The target is a CENP-V/GFA domain-containing protein from Alphaproteobacteria: MSDQKIKTGKCACGAVSFKVKAPDTYGACHCKMCRQWCGGLWMGVVCDEIIELNGPVQEWESSKIASRGFCAECGSSVWHKPKQSSNFTFGQGLFDDQQGWTLTREICADDQPDHYALADKGQKAFTGWGTLMAVITGRLPK

The starting design is an 86-residue minibinder: GLSYKERFEEIVGKAKNGRLSAENFIEVLEVLKEYAKSHGISELVVEDFEDTIEDLKEDPVTDPVEAILYMVEFRKGLPFPINLDD

Here is the predicted structure of the unmutated complex.
Amino acid sequence: MSDQKIKTGKCACGAVSFKVKAPDTYGACHCKMCRQWCGGLWMGVVCDEIIELNGPVQEWESSKIASRGFCAECGSSVWHKPKQSSNFTFGQGLFDDQQGWTLTREICADDQPDHYALADKGQKAFTGWGTLMAVITGRLPK
Amino acid sequence: GLSYKERFEEIVGKAKNGRLSAENFIEVLEVLKEYAKSHGISELVVEDFEDTIEDLKEDPVTDPVEAILYMVEFRKGLPFPINLDD
Repeated sequence: MSDQKIKTGKCACGAVSFKVKAPDTYGACHCKMCRQWCGGLWMGVVCDEIIELNGPVQEWESSKIASRGFCAECGSSVWHKPKQSSNFTFGQGLFDDQQGWTLTREICADDQPDHYALADKGQKAFTGWGTLMAVITGRLPK
Repeated sequence: GLSYKERFEEIVGKAKNGRLSAENFIEVLEVLKEYAKSHGISELVVEDFEDTIEDLKEDPVTDPVEAILYMVEFRKGLPFPINLDD
């Protein structure tokens, strides 16, 4: 299991700010909804705990099984929350310190468009089904 | 024999009655893997099922009832290539 450290971040306009316990690792999701929601590749940090979350976060129930938070002032995608999980996933790009991060996983890799690829840094790739199975069996790397 | 849907639903019934074992959960994954193979679903999906099954044989899920019930809700909410109702 990854060590959890105190980390801070904010949205593009600064109105939303947060302090979380989170590992130094993140994943990238290739699914269509994530791409449409953030205008690119959703890179998420699974946080163990939200210590502080300030500012105008608006919530959207994006499916029957998950919701998404965004800044009501600038539209920055802030977090994704599966209803069956206690963990919020925050956008990696929102974190103040961008050094020392490790990409460990790619999610919904079978939905990746053919015009981009991430450099191989040793991360594990999962299909949409593989992602679900990993989540529900507790085997998804953090 | 039973259809893929009937096999899946029989195991879900055991979960609802609180009688599902870790081996029964693996049986669900085997049914889904067989479906994917027989319907020409991506080899990557089949490989993910195979890898998961292999891992679970060595380190079984601790709450197989919870795992299968969550998978049932997942099937309702996500656009996956496997549709047992087809």

The site centers on a target helix bearing W129, L132, M133, I136 and T137, with polar T127 and charged D110, D111 and R139 nearby. Residues numbered above 100 are always the target's, and lower numbers are the binder's unless marked otherwise. All structures and binding effects here are model predictions, and experiments might show something different. Each mutant is compared with its parent, the best design so far.

Problem: Loop residue F80 grazes W129. What does F80Y do?

Solution: Predicted binding is essentially unchanged, so the parent stays. Y80 rests against D110 and hydrogen-bonds to its backbone, while its own backbone bonds to W129, with no evident benefit.

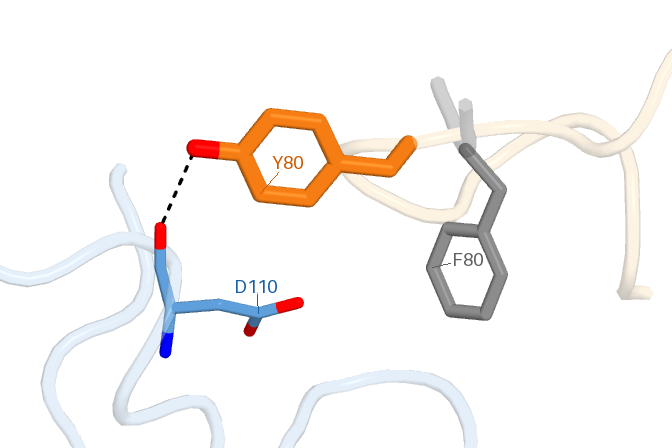
F80Y near target D110, parent overlaid on the new pose, with the old side chain gray, the new one orange and target residues blue. The close-ups each come from a single predicted structure, whose polar contacts are dashed; the text follows the consensus of the predictions, so the two can differ.

Problem: Y70, in helix 4, lies against target Q84, L132 and I136. How does Y70F fare?

Solution: It scores below the parent. The mutant cannot be placed reliably, so the hydroxyl may matter, but the contacts do not show why.

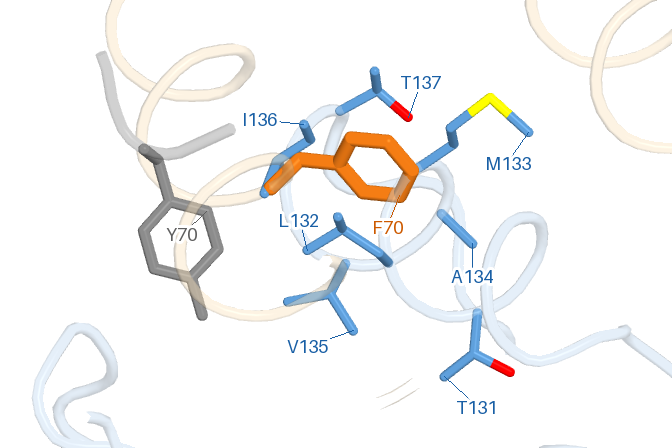
Y70F overlaid on the parent's pose, near target L132, M133 and I136.

Problem: F74, also in helix 4, touches L132. What follows from F74A?

Solution: Predicted binding is stronger, and this mutant becomes the parent. A74 still touches L132, suggesting that the ring is more bulk than this spot comfortably holds.

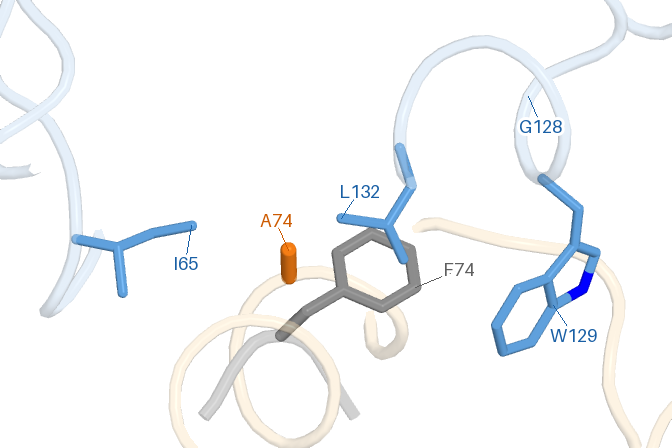
F74A with target I65, G128, W129 and L132.

Problem: D48, in helix 3, sits against G130 and hydrogen-bonds to both the backbone and side chain of T127. What is the effect of D48S?

Solution: The predicted effect is negative. S48 keeps only the bond to the T127 side chain, probably because serine is too short to reach the rest.

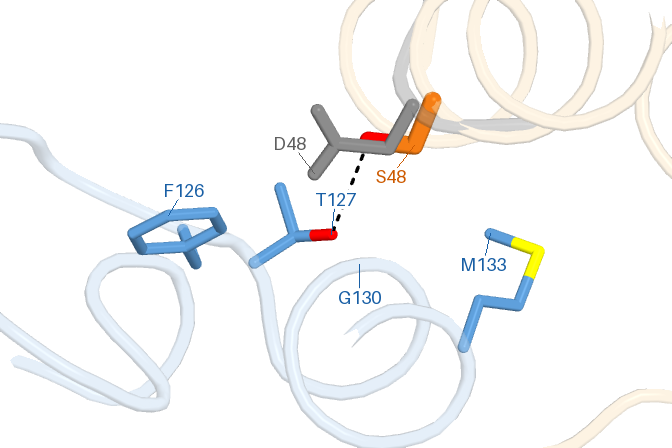
D48S with target T127 and G130.

Problem: Loop residue L78 covers G128, W129 and L132. How does L78S compare?

Solution: The swap is predicted to destabilize the complex. S78 makes no lasting contact, so the likely cost is lost hydrophobic packing.

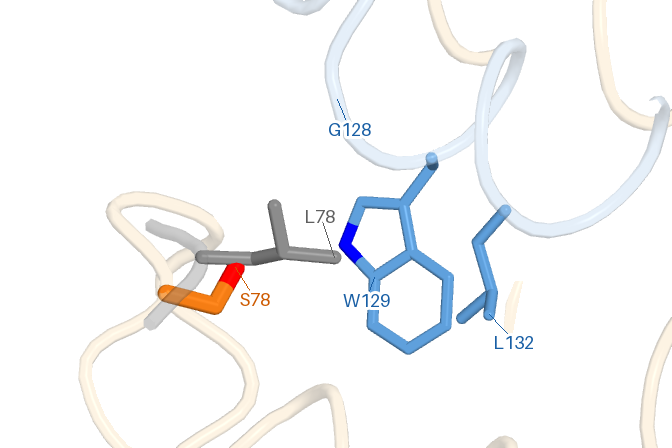
L78S with target G128, W129 and L132.

Problem: E73, in helix 4, leans on target K64 and I65. What happens with E73L?

Solution: Predicted binding is far weaker, and no dependable pose emerges. An acid may suit the neighboring lysine better than leucine does, although the parent shows no salt bridge from E73.

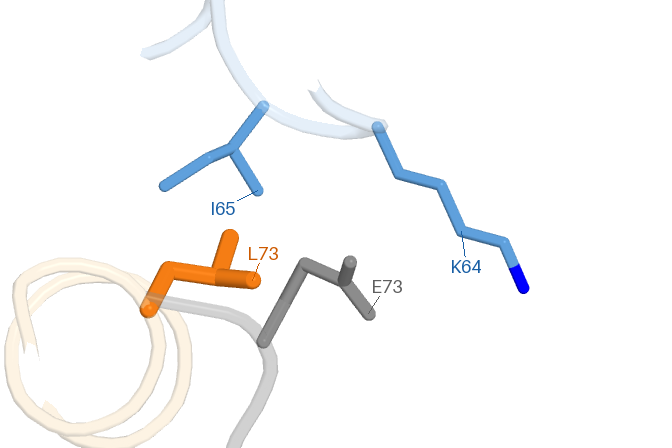
E73L overlaid on the parent's pose, near target K64 and I65.

Problem: V28, in helix 2, has no stable target contact, and A74 touches L132. What do V28I and A74Q do together?

Solution: The mutant scores far below the parent, and its placement is uncertain. Renewed crowding at 74 would fit the F74A result, but V28I could also be responsible.

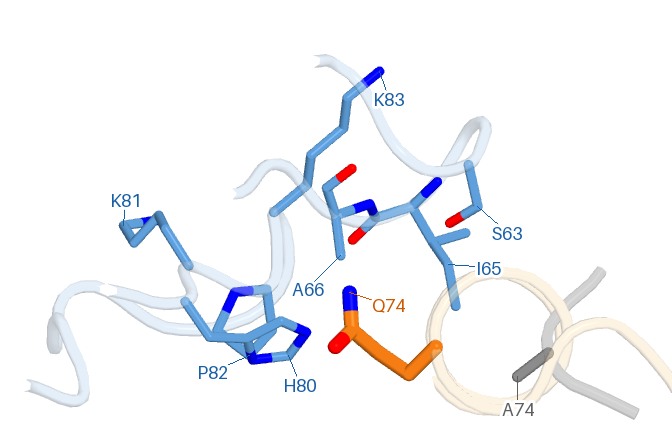
A74Q overlaid on the parent's pose, near target S63, I65 and H80 through K83.

Problem: M71, in helix 4, contacts W129 and I136. Where does M71T rank?

Solution: It scores below the parent. T71 keeps W129 but loses I136, and D59 loses its backbone hydrogen bond to R139. A small polar side chain seems ill suited to this hydrophobic surface.

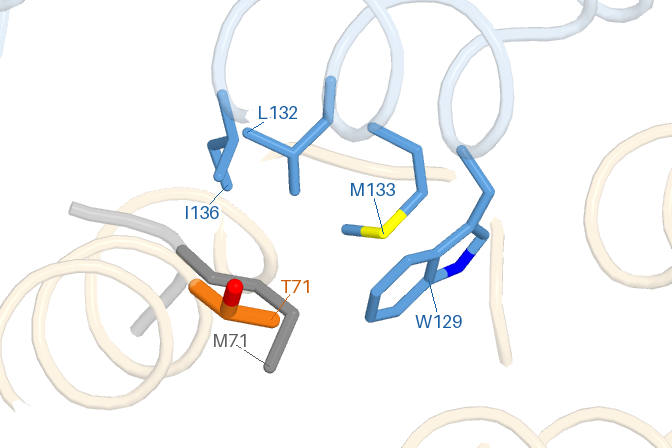
M71T with target W129, L132, M133 and I136.

Problem: Loop residue D59 holds R139 through a salt bridge and a backbone hydrogen bond. What about D59P?

Solution: The predicted effect is strongly negative, with no trustworthy pose. Proline removes the charge and the backbone NH and restricts the loop, any of which could contribute.

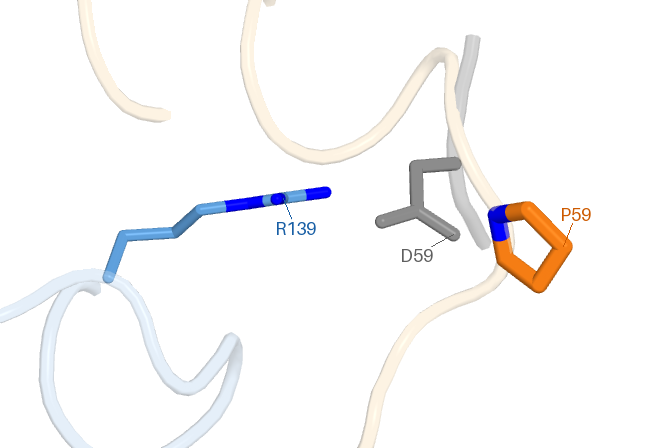
D59P with target R139.

Problem: D48 still bonds to T127 and sits against G130. How does D48N fare?

Solution: Predicted binding is weaker. N48 keeps these interactions and L44 gains contact with T127, so contacts do not explain the drop. Since serine also falls short, the negative charge may matter.

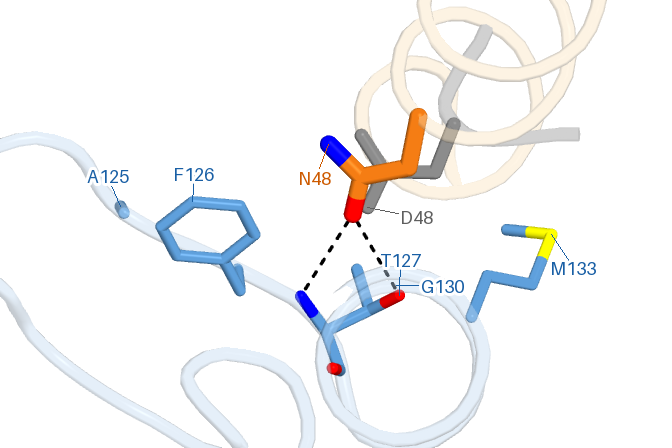
D48N with target F126, T127 and G130.

Problem: F49, in helix 3, presses on W129 and M133, while L78 covers G128, W129 and L132. What comes of F49L with L78F?

Solution: The pair is predicted to destabilize the complex greatly, and no reliable pose remains. Both residues stay hydrophobic, so shape around W129 may be the issue, though neither swap can be singled out.

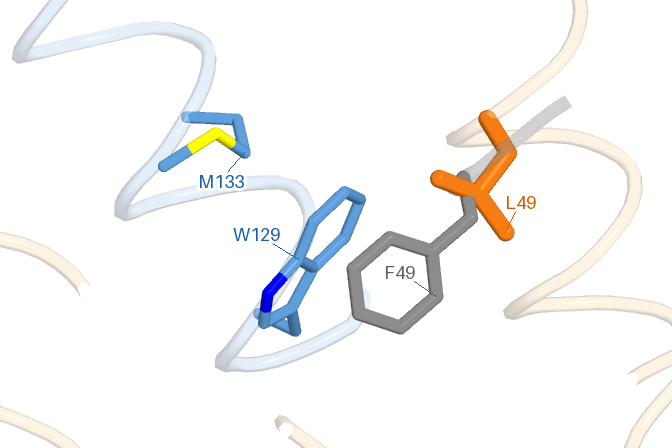
F49L with target W129 and M133.

Problem: Loop residue D63 makes no lasting target contact. What does D63V do?

Solution: Predicted binding is far stronger, and V63 is carried forward. It nestles against I136, plausibly extending the hydrophobic interface. F25, P64 and E66 gain contacts with target T137, Q84 and K64, respectively, while L32, L56 and Y70 lose theirs with target W129, T137 and Q84.

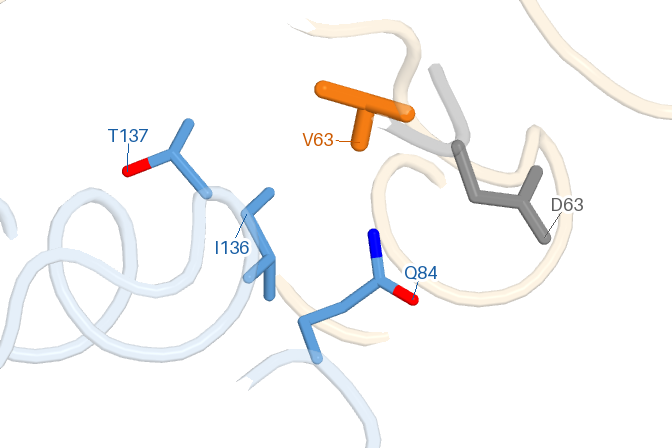
D63V with target Q84, I136 and T137, parent overlaid on the new pose.

Problem: L32, in helix 2, now only brushes W129, and V45, in helix 3, meets T127 and W129. How do L32I and V45Y fare together?

Solution: Their predicted effect is negative. Y45 hydrogen-bonds to D110, R75 gains a salt bridge there, and I32 and F80 contact W129. However, residues 45 and 72 leave W129, and D48 loses its bond to the T127 backbone. These losses may outweigh the gains.

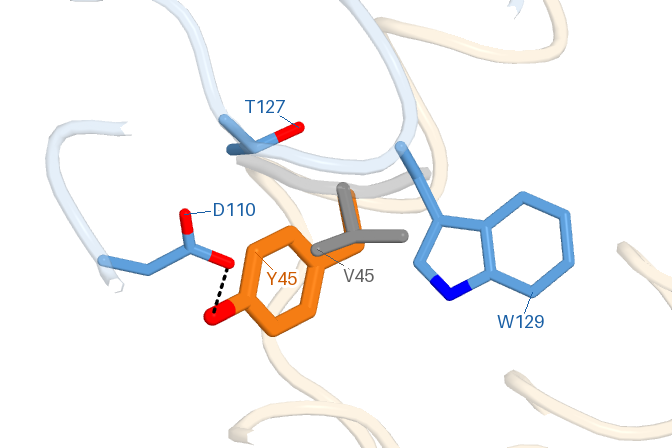
V45Y with target D110, T127 and W129.

Problem: D55, in helix 3, grazes R139, and loop residue T62 grazes target Q84. What follows from D55K with T62Q?

Solution: The mutant scores about level with the parent, which stays. K55 bonds to R139 through its backbone, and Q62 remains peripheral. Neither side chain appears to contribute much.

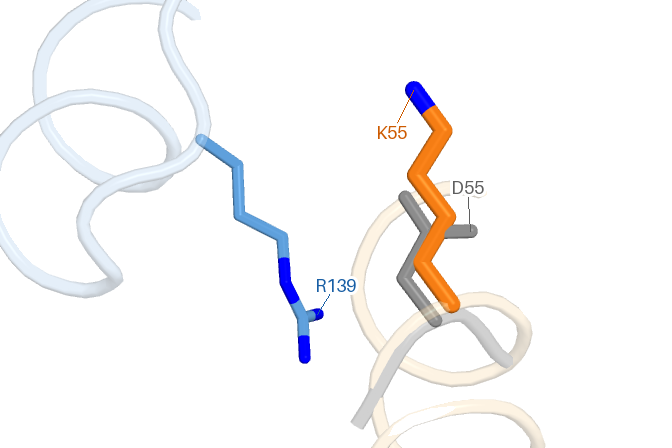
D55K with target R139.

Problem: M71 now contacts W129, L132, M133 and I136, while L78 only skims D111. What is the effect of M71V with L78K?

Solution: The predicted effect is positive, and both swaps are kept. Each position retains its partners. F25 replaces F49 and T52 against M133, L56 regains T137, and Y70 meets target K64. Valine may preserve the nonpolar fit that threonine does not, and lysine may suit acidic D111, but their contributions cannot be separated.

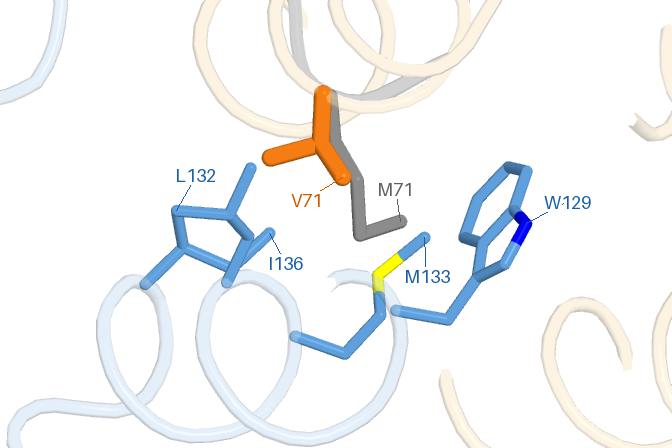
M71V with target W129, L132, M133 and I136.

Problem: R75, in helix 4, forms salt bridges with D110 and D111 and lies along G128, W129 and L132. How does R75I compare?

Solution: It scores far below the parent. I75 touches only W129, and P79 and F80 lose D110. New packing elsewhere on W129 and M133 apparently cannot replace the charge pairing.

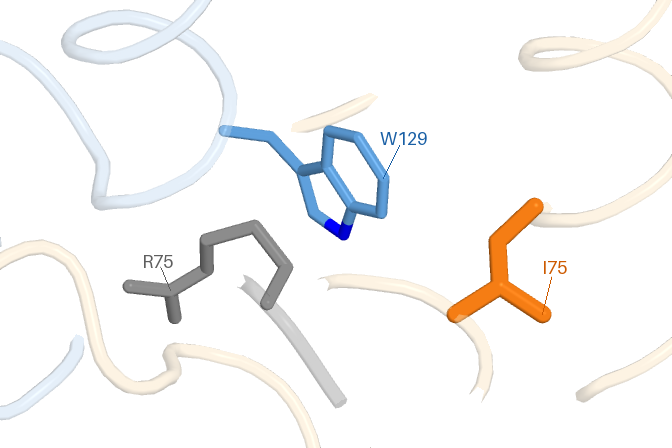
R75I with target W129, parent overlaid on the new pose.

Problem: F80 now rests on D110, with its backbone bonded to W129. What happens with F80N?

Solution: The swap is predicted to stabilize the complex and joins the parent. N80 keeps the backbone bond and hydrogen-bonds to D110, which likely prefers an amide to a ring. P79 gains D111, while E66 loses a salt bridge with target K64.

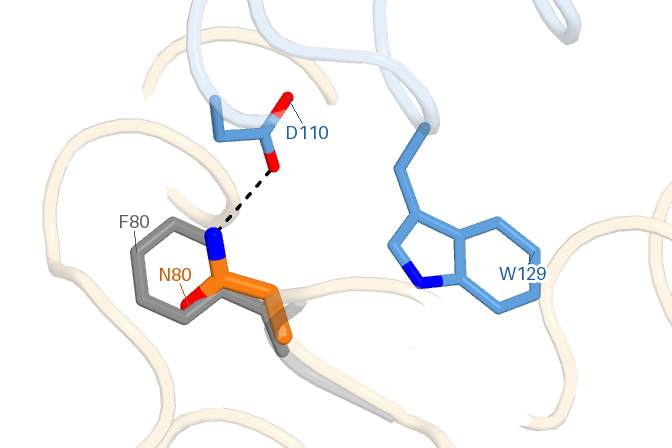
F80N with target D110 and W129.

Problem: N80 bonds to D110 and, through its backbone, to W129. What does N80Y do?

Solution: Predicted binding is weaker. Y80 keeps the backbone bond but merely leans on D110, and the P79 and E66 changes reverse. Tyrosine again behaves like phenylalanine, suggesting that a compact polar group fits best.

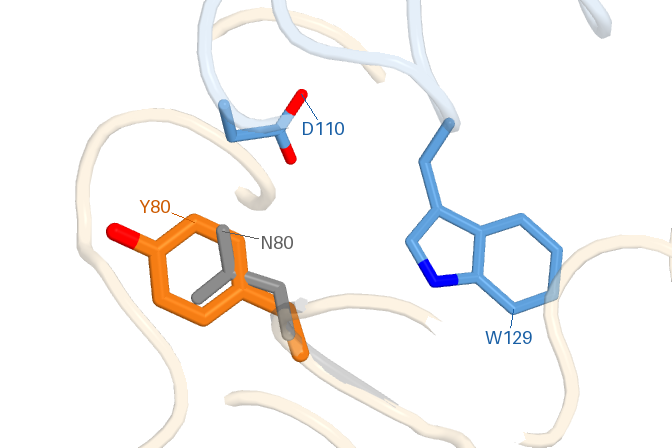
N80Y with target D110 and W129.

Problem: L56, in helix 3, contacts T137. Where does L56I rank?

Solution: The predicted effect is about neutral, and L56 stays. I56 only brushes T137 and R139, and D59 replaces D55 in packing against R139. This edge seems to tolerate either shape.

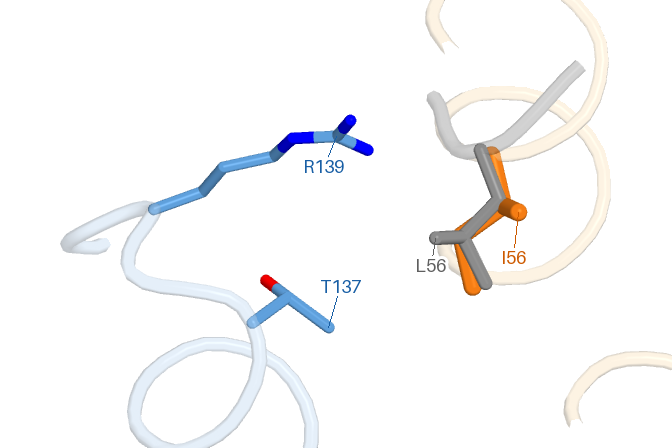
L56I with target T137 and R139.

The best design carries D63V, M71V, F74A, L78K and F80N, scores far above the start and has a confidently predicted interface: GLSYKERFEEIVGKAKNGRLSAENFIEVLEVLKEYAKSHGISELVVEDFEDTIEDLKEDPVTVPVEAILYVVEARKGKPNPINLDD

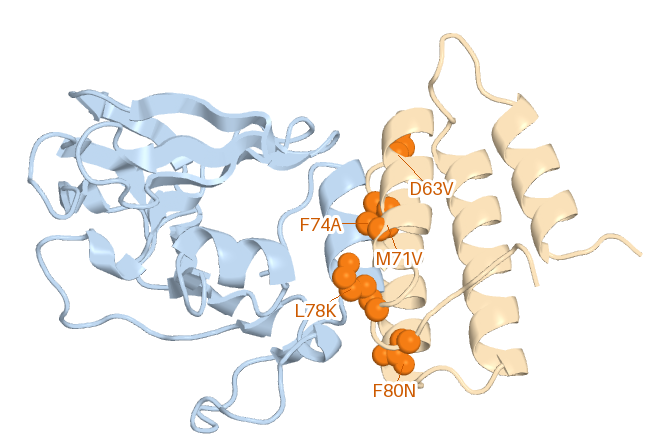
The final complex, with the target pale blue, the binder pale orange and side chains that differ from the start as orange spheres.

The predictions favor a closely fitted hydrophobic surface over the target helix. V71 sits at its center, V63 and F25 cover the I136 and T137 end, and V45, F49, V72 and I82 surround W129. Position 74 does best with a small side chain.

Around that core, they favor matched polar partners: R75 for D110 and D111, N80 for D110, D48 for T127 and D59 for R139, with Y70 and E73 retained. They disfavor removing the charge at 48, 73 or 75, and placing proline at 59, aspartate at 63, threonine at 71 or an aromatic ring at 74 or 80. Extra contacts alone do not ensure stronger predicted binding, especially when they displace existing ones.